# Mutating a minibinder against Rhodospirillales nucleoside 2-deoxyribosyltransferase

Target, nucleoside 2-deoxyribosyltransferase from Rhodospirillales: MTIIYIAGPISGLPDGNKPAFDHAQDMLTKAGHIVMSPHSLPFGMPESSYMDICLAMVRACERVVLLKGWENSLGVAAEQALAHKLGKTVGVIHFDHITDPADLVELAA

Starting binder: QSEYERQLRNATSLDELKRAMKAMGGDINAALLNVAQKRMRELSDDPDDVDLTIAAMAYGFATGDPDFDWDEFRRRQ

The two are predicted to dock like this:
Amino acid sequence: MTIIYIAGPISGLPDGNKPAFDHAQDMLTKAGHIVMSPHSLPFGMPESSYMDICLAMVRACERVVLLKGWENSLGVAAEQALAHKLGKTVGVIHFDHITDPADLVELAA
Amino acid sequence: QSEYERQLRNATSLDELKRAMKAMGGDINAALLNVAQKRMRELSDDPDDVDLTIAAMAYGFATGDPDFDWDEFRRRQ
């Protein structure tokens, strides 16, 4: 059991990429983890408020899981850099390989 | 895009890099940010300090604030 934050691209994607976040959250929750996601936050906040809360989630988690397309997101870049500073584990999630909570396929550096 | 990447790769100090990125403003994207991160790590002697600087930079551009105070962000972390 691990406290996990899901990071991934939101801006410019259909429905803020919610299906990808929901799928990852469902998989990780079924594997017995505590999951935080930016999609649990109220709609309508200024971007700085949204980012401040998301960075607080990164500080509170043990692991950051990166969704497909993460490399194209400025928000994820901030989250990754903070996670790296704080010594949090960061890894890319591949849905085809999640059958066991320990099966994060690779860690992003 | 390629002239911006050259400027970031060739910056000789963190201050020069910051100035270049602020001048690029809204033209900054994830690819340019990745080039900047790599250069920041090459210029820095302190990996913990560079991570906070990268986080501050990315936060400022993600929130669309060209006047964002990177040093104040770093102090809060």

Every structure here, and every gain, loss or lack of change, is computed rather than measured.

## Design 1: positions 55, 58 and 59

Glutamate in place of the binder's Ala55, serine in place of Ala58 and tryptophan in place of Tyr59 are together predicted to be strongly deleterious. Originally, these helix 4 alanines rest on the target's Ala77, Ala78 and Ala81, while the tyrosine hydrogen-bonds to its Asp52 and Ser48 backbone. The variant has no reliable placement on the target, and no single mutation can be blamed.

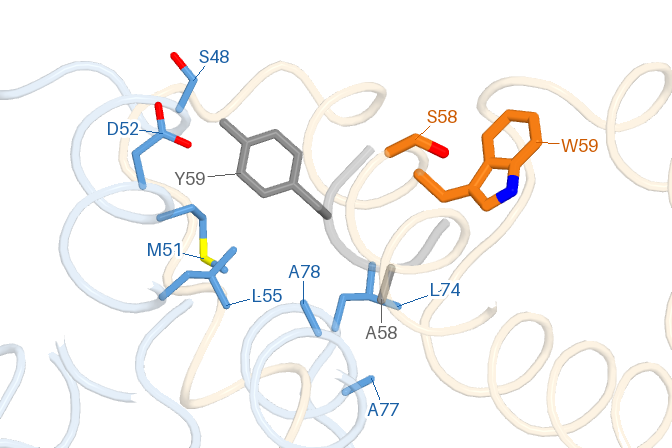
Tryptophan 59 and serine 58 are overlaid on the earlier pose near target Asp52 and Ala78, with old side chains gray, new ones orange and target residues blue. Here and below, any dashes link polar atoms that lie close in one sampled model; a bond that most other predictions lack is treated as absent in the text.

## Design 2: position 29

Glutamate in place of Asn29 ranks worse than the running best, still the starting binder. Both residues only graze the target's Leu74 from a binder loop, so the contacts offer no explanation.

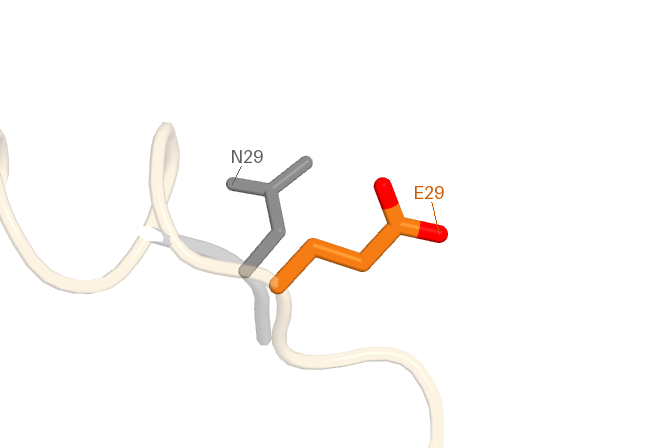
Glutamate replaces Asn29, with no target residue near enough to draw.

## Design 3: position 63

Isoleucine in place of Thr63 is expected to enhance affinity and joins the running best. Both side chains lie against the target's Glu47, Ser48 and Met51. Isoleucine keeps threonine's branched shape but lacks the hydroxyl, which probably suits the methionine and the carbon portions of its neighbors.

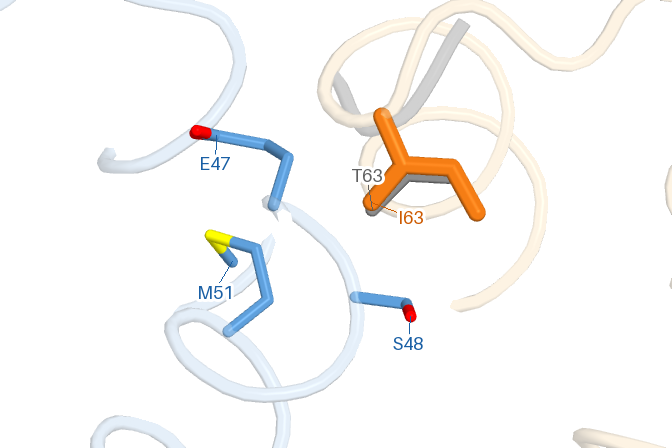
Isoleucine replaces Thr63 beside target Glu47, Ser48 and Met51.

## Design 4: position 53

Valine in place of Thr53 is expected to hurt. Neither residue keeps steady contact with the target, so any cause presumably lies within the binder.

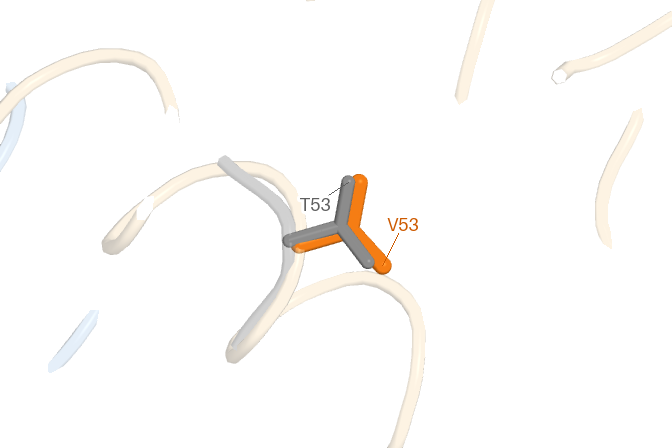
Valine replaces Thr53, with no target residue in drawing range.

## Design 5: position 30

With glutamine in place of Ala30, the design ranks far worse. The alanine, on binder helix 3, sits against Asn72 in a target loop, and glutamine extends to Glu71 and Ala77 too. The added contact may amount to crowding.

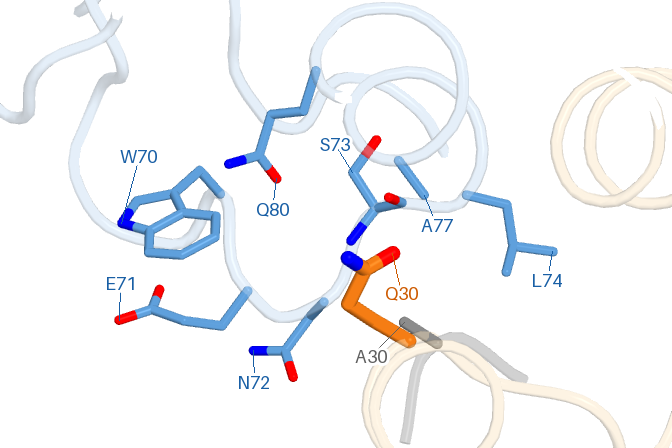
Glutamine replaces Ala30 near target Glu71, Asn72 and Ala77.

## Design 6: position 30

Phenylalanine in place of Ala30 is expected to reduce affinity, though less severely. The ring gives up the target's Asn72 for Trp70, Glu71 and Ala77. Larger residues, polar and nonpolar, have now both fared worse than alanine, suggesting limited room.

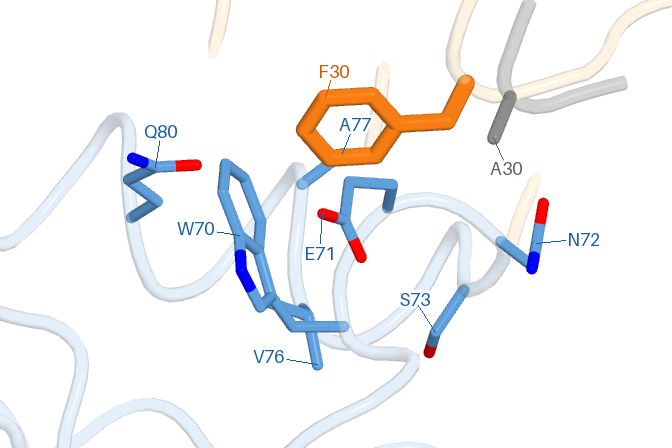
Phenylalanine replaces Ala30 near target Trp70, Glu71 and Ala77.

## Design 7: positions 30, 33 and 55

Methionine in place of Ala30, glutamate in place of Leu33 and glutamate in place of Ala55 are expected to hurt badly. Methionine spreads from the target's Asn72 to Ser73 and Leu74. Glu33 inherits the Leu74 contact, and Glu55 presses on the target's Ala78 and Leu82, which alanine only brushed. The binder's Leu52 and Phe73 lose contacts. Charges against nonpolar surface are plausibly costly, but the effects cannot be separated.

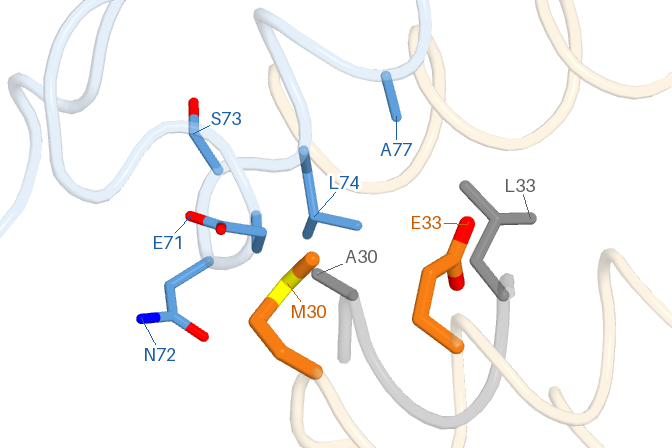
Methionine replaces Ala30 and glutamate replaces Leu33 near target Asn72, Ser73 and Leu74.

## Design 8: position 51

Leucine in place of Asp51 is predicted to be beneficial and is carried forward with Ile63. Aspartate hydrogen-bonds to the target's His84 and Lys85 backbone, whereas leucine simply packs against both residues. Its fit against the histidine ring and lysine's carbon chain apparently outweighs the lost bonds.

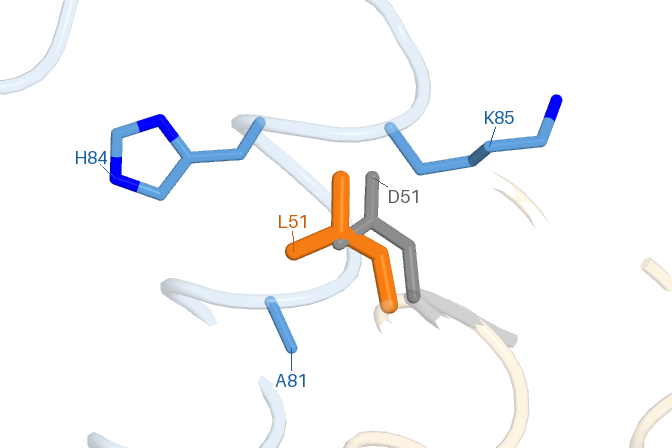
Leucine replaces Asp51 beside target His84 and Lys85.

## Design 9: position 59

Methionine in place of Tyr59 is expected to reduce affinity sharply. It still touches the target's Met51 and Leu55 but loses the hydrogen bonds to Asp52 and the Ser48 backbone, a likely cause. Elsewhere, binder Phe61 leaves target Leu74, and binder Gln77 picks up target Leu82.

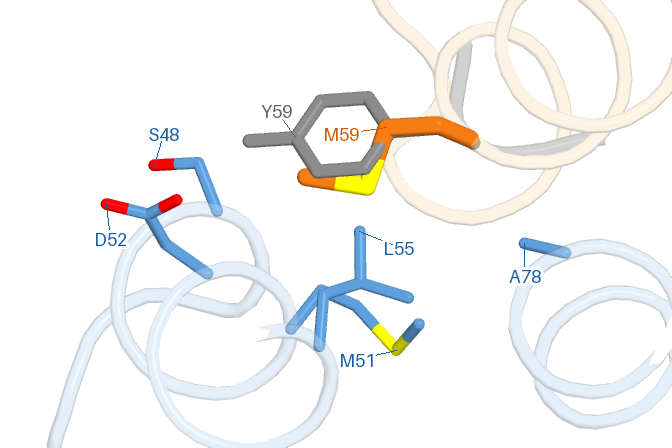
Methionine replaces Tyr59 among target Ser48, Met51, Asp52 and Leu55.

## Design 10: position 51

Tryptophan in place of Leu51 is predicted to be neutral, so leucine stays. The larger side chain keeps the target's His84 and Lys85 and adds Ala81. There seems to be room here, but no reward for filling it.

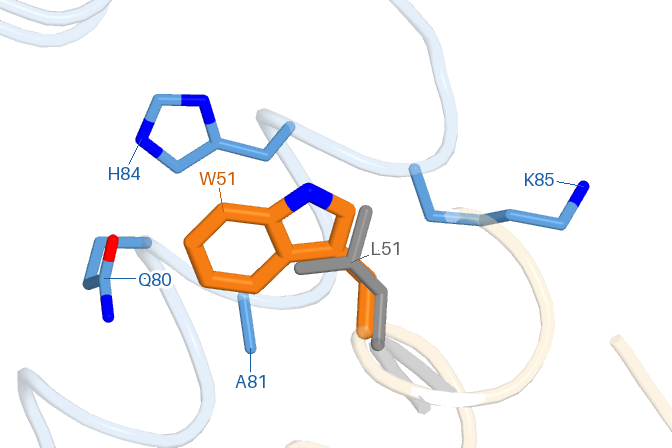
Tryptophan replaces Leu51 beside target Ala81, His84 and Lys85.

## Design 11: position 61

Tyrosine in place of Phe61 ranks about the same and is not adopted. Either ring rests on the target's Leu74, so the hydroxyl appears to add nothing. The binder's Tyr59 loses its bond to the target's Ser48 backbone without an evident net cost.

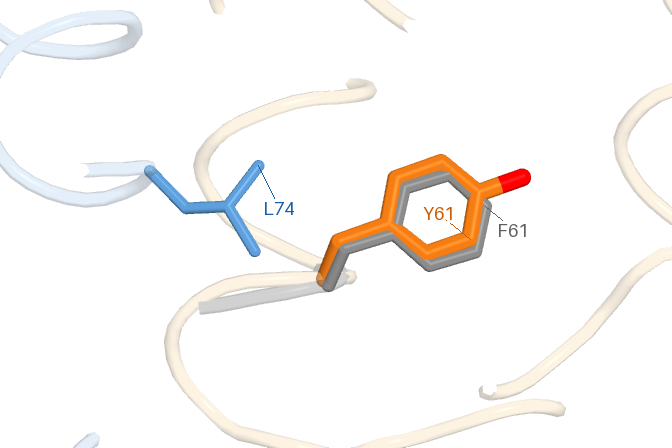
Tyrosine replaces Phe61 next to target Leu74.

## Design 12: position 51

Methionine in place of Leu51 is predicted to be strongly deleterious. Like tryptophan, it keeps the target's His84 and Lys85 and adds Ala81, which the binder's Ala55 now also contacts. These contacts do not account for the drop, but being nonpolar is evidently not enough here.

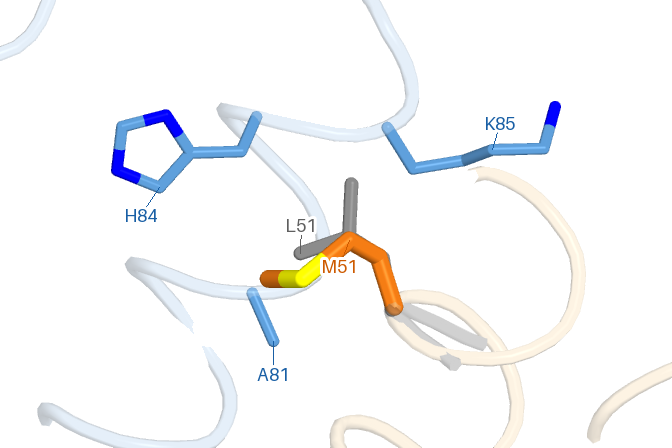
Methionine replaces Leu51 beside target Ala81, His84 and Lys85.

## Design 13: position 29

Aspartate in place of Asn29 is expected to leave affinity about unchanged, and asparagine stays. Contact with the target's Leu74 remains marginal. Negative charge alone is therefore unlikely to explain glutamate's earlier result.

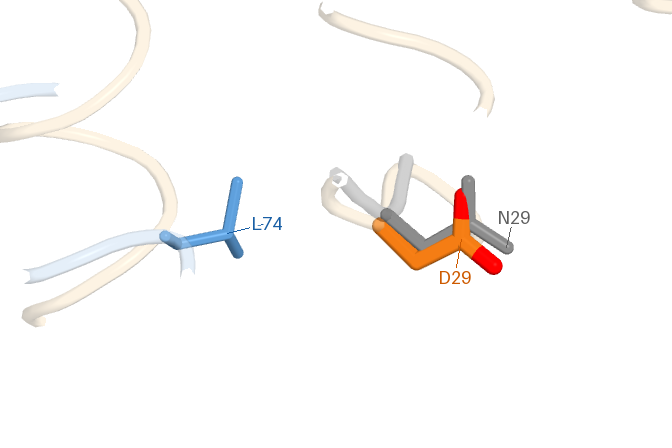
Aspartate replaces Asn29 near target Leu74.

## Design 14: positions 30, 33 and 51

Serine in place of Ala30, isoleucine in place of Leu33 and phenylalanine in place of Leu51 rank far worse together. Serine adds hydrogen bonds to the backbone of the target's Glu71 and Ser73. Isoleucine skims the target's Leu74 and Ala77 as leucine did, and phenylalanine keeps His84 and Lys85. No culprit stands out, and the new bonds do not rescue the combination.

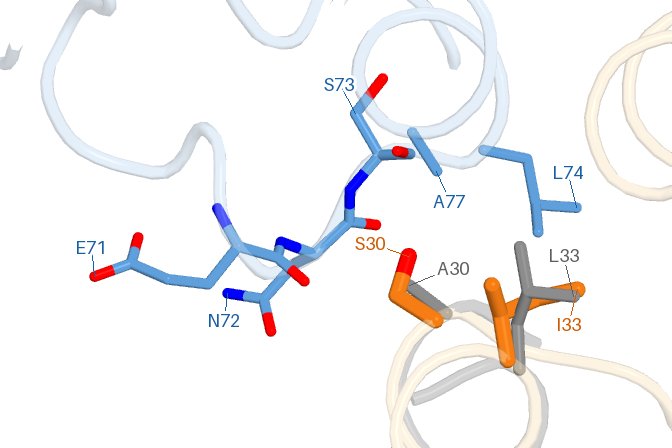
Serine replaces Ala30 and isoleucine replaces Leu33 near target Glu71, Ser73 and Leu74.

## Design 15: position 58

Phenylalanine in place of Ala58 is expected to hurt considerably. The ring adds the target's Leu74 to alanine's partners, Ala77 and Ala78. Meanwhile, binder Ala30 loses Asn72, Phe61 loses Leu74, and Tyr59 loses its Ser48 bond. The bulk probably wedges apart closely fitting helices.

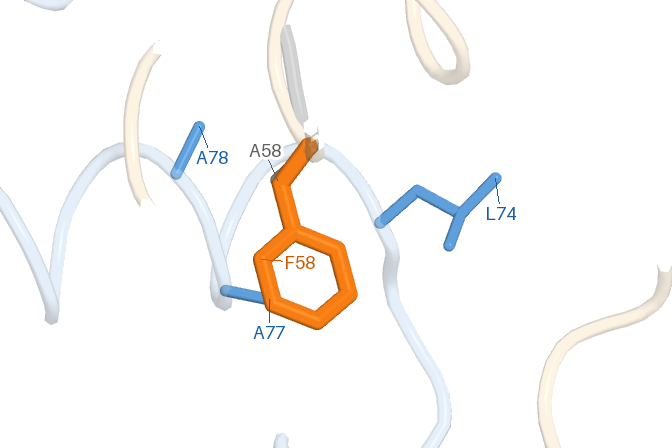
Phenylalanine replaces Ala58 against target Leu74, Ala77 and Ala78.

## Design 16: position 55

Phenylalanine in place of the binder's Ala55 is predicted to be neutral and is not kept. It packs against the target's Ala78, Ala81 and Leu82, which alanine hardly reaches, and against the target's Leu55. Binder Ala30 gains Ser73, but binder Ile54, Tyr59 and Phe73 each lose an interaction, so the changes may cancel.

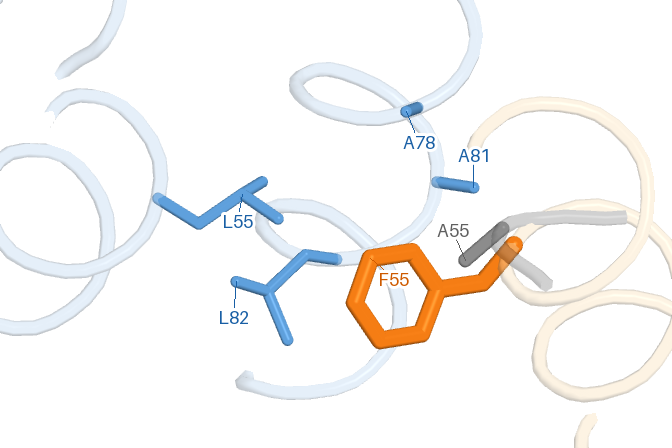
Phenylalanine replaces Ala55 among target Leu55, Ala78, Ala81 and Leu82.

## Design 17: positions 1, 54 and 55

Methionine in place of Gln1, valine in place of Ile54 and leucine in place of Ala55 rank better, and all three enter the running best. Position 1 has no lasting target contact either way, and valine keeps isoleucine's contact with the target's Ala81. Leucine settles against the target's Leu55, Ala78 and Leu82. Binder Ala30 gains Ser73, while Ile63 loses Met51 and Phe73 loses the target's Leu55. Filling the nonpolar patch is a plausible benefit, although no mutation is tested alone.

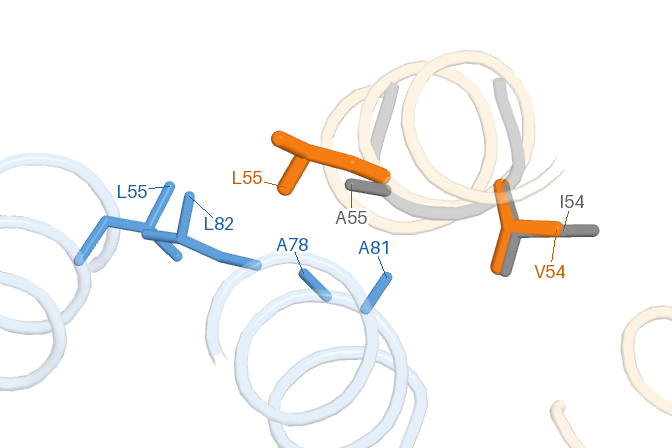
Leucine replaces Ala55 and valine replaces Ile54 near target Leu55, Ala78, Ala81 and Leu82.

## Design 18: position 59

Leucine in place of Tyr59 is expected to reduce affinity. Like methionine, it keeps the target's Met51 and Leu55 but cannot hydrogen-bond to Ser48 or Asp52. Binder Ile63 regains Met51, and binder Asp48 loses Lys85. Both substitutions suggest that this site needs tyrosine's ring and hydroxyl.

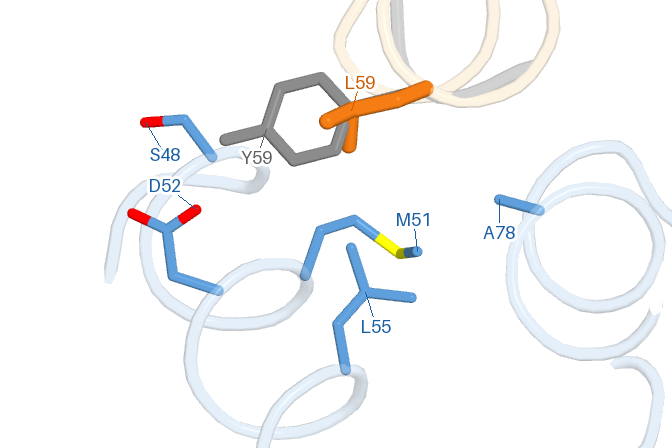
Leucine replaces Tyr59 among target Ser48, Met51, Asp52 and Leu55.

## Design 19: position 77

Tryptophan in place of the binder's terminal Gln77 ranks worse. It trades a hydrogen bond to the target's Arg59 for packing against Arg59, Leu55 and Leu82. The polar interaction seems to be worth more at this loop position.

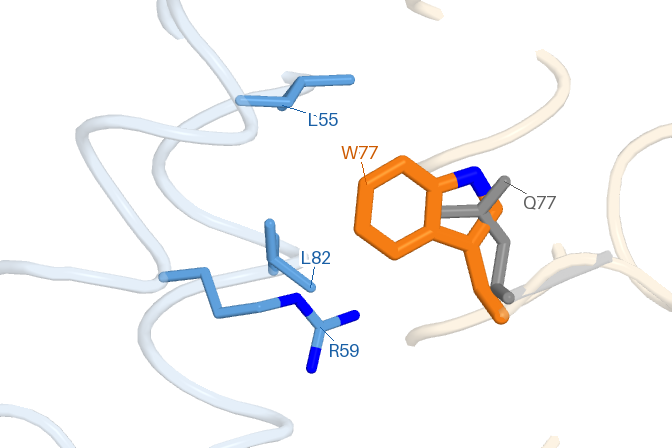
Tryptophan replaces Gln77 near target Leu55, Arg59 and Leu82.

## What the predictions favor

The best overall is design 17, which carries Met1, Leu51, Val54, Leu55 and Ile63. It ranks far better than the start and has a confidently predicted interface.

Final binder: MSEYERQLRNATSLDELKRAMKAMGGDINAALLNVAQKRMRELSDDPDDVLLTVLAMAYGFAIGDPDFDWDEFRRRQ

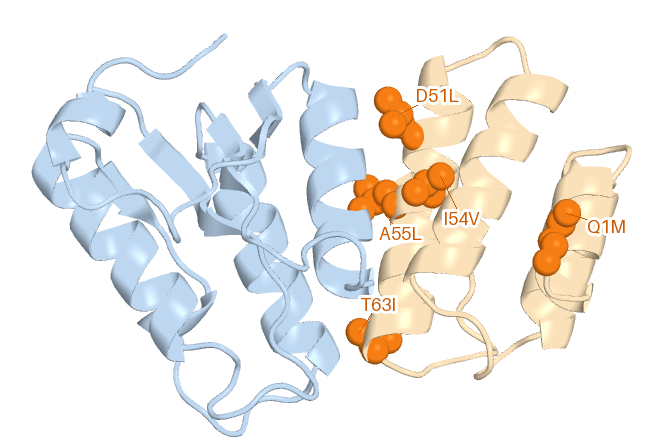
The final complex shows the target in pale blue, the binder in pale orange and the mutated side chains as orange spheres.

Binder helix 4 carries most of the interface. The predictions favor tyrosine at 59, packing on the target's Met51 and Leu55 while hydrogen-bonding to Asp52 and the Ser48 backbone. They favor isoleucine at 63, by the target's Glu47 and Ser48, and leucine or tryptophan at 51, against His84 and Lys85. Position 55 accommodates a larger nonpolar residue over the target's Leu55, Ala78 and Leu82, although leucine's benefit appears only in combination.

Alanine is preferred at binder positions 30 and 58, where space looks tight, and glutamine at 77, bonded to the target's Arg59. The binder's Leu33, Phe61 and Ala62 cover the target's Leu74, and tyrosine serves about equally well at 61.

The predictions argue against bulk at 30 or 58, methionine at 51, and trading the hydrogen bonds at 59 or 77 for packing alone. Glutamate at 33 or 55 is suspect, though tested only alongside other mutations. Against this target, touching more residues does not reliably improve predicted affinity.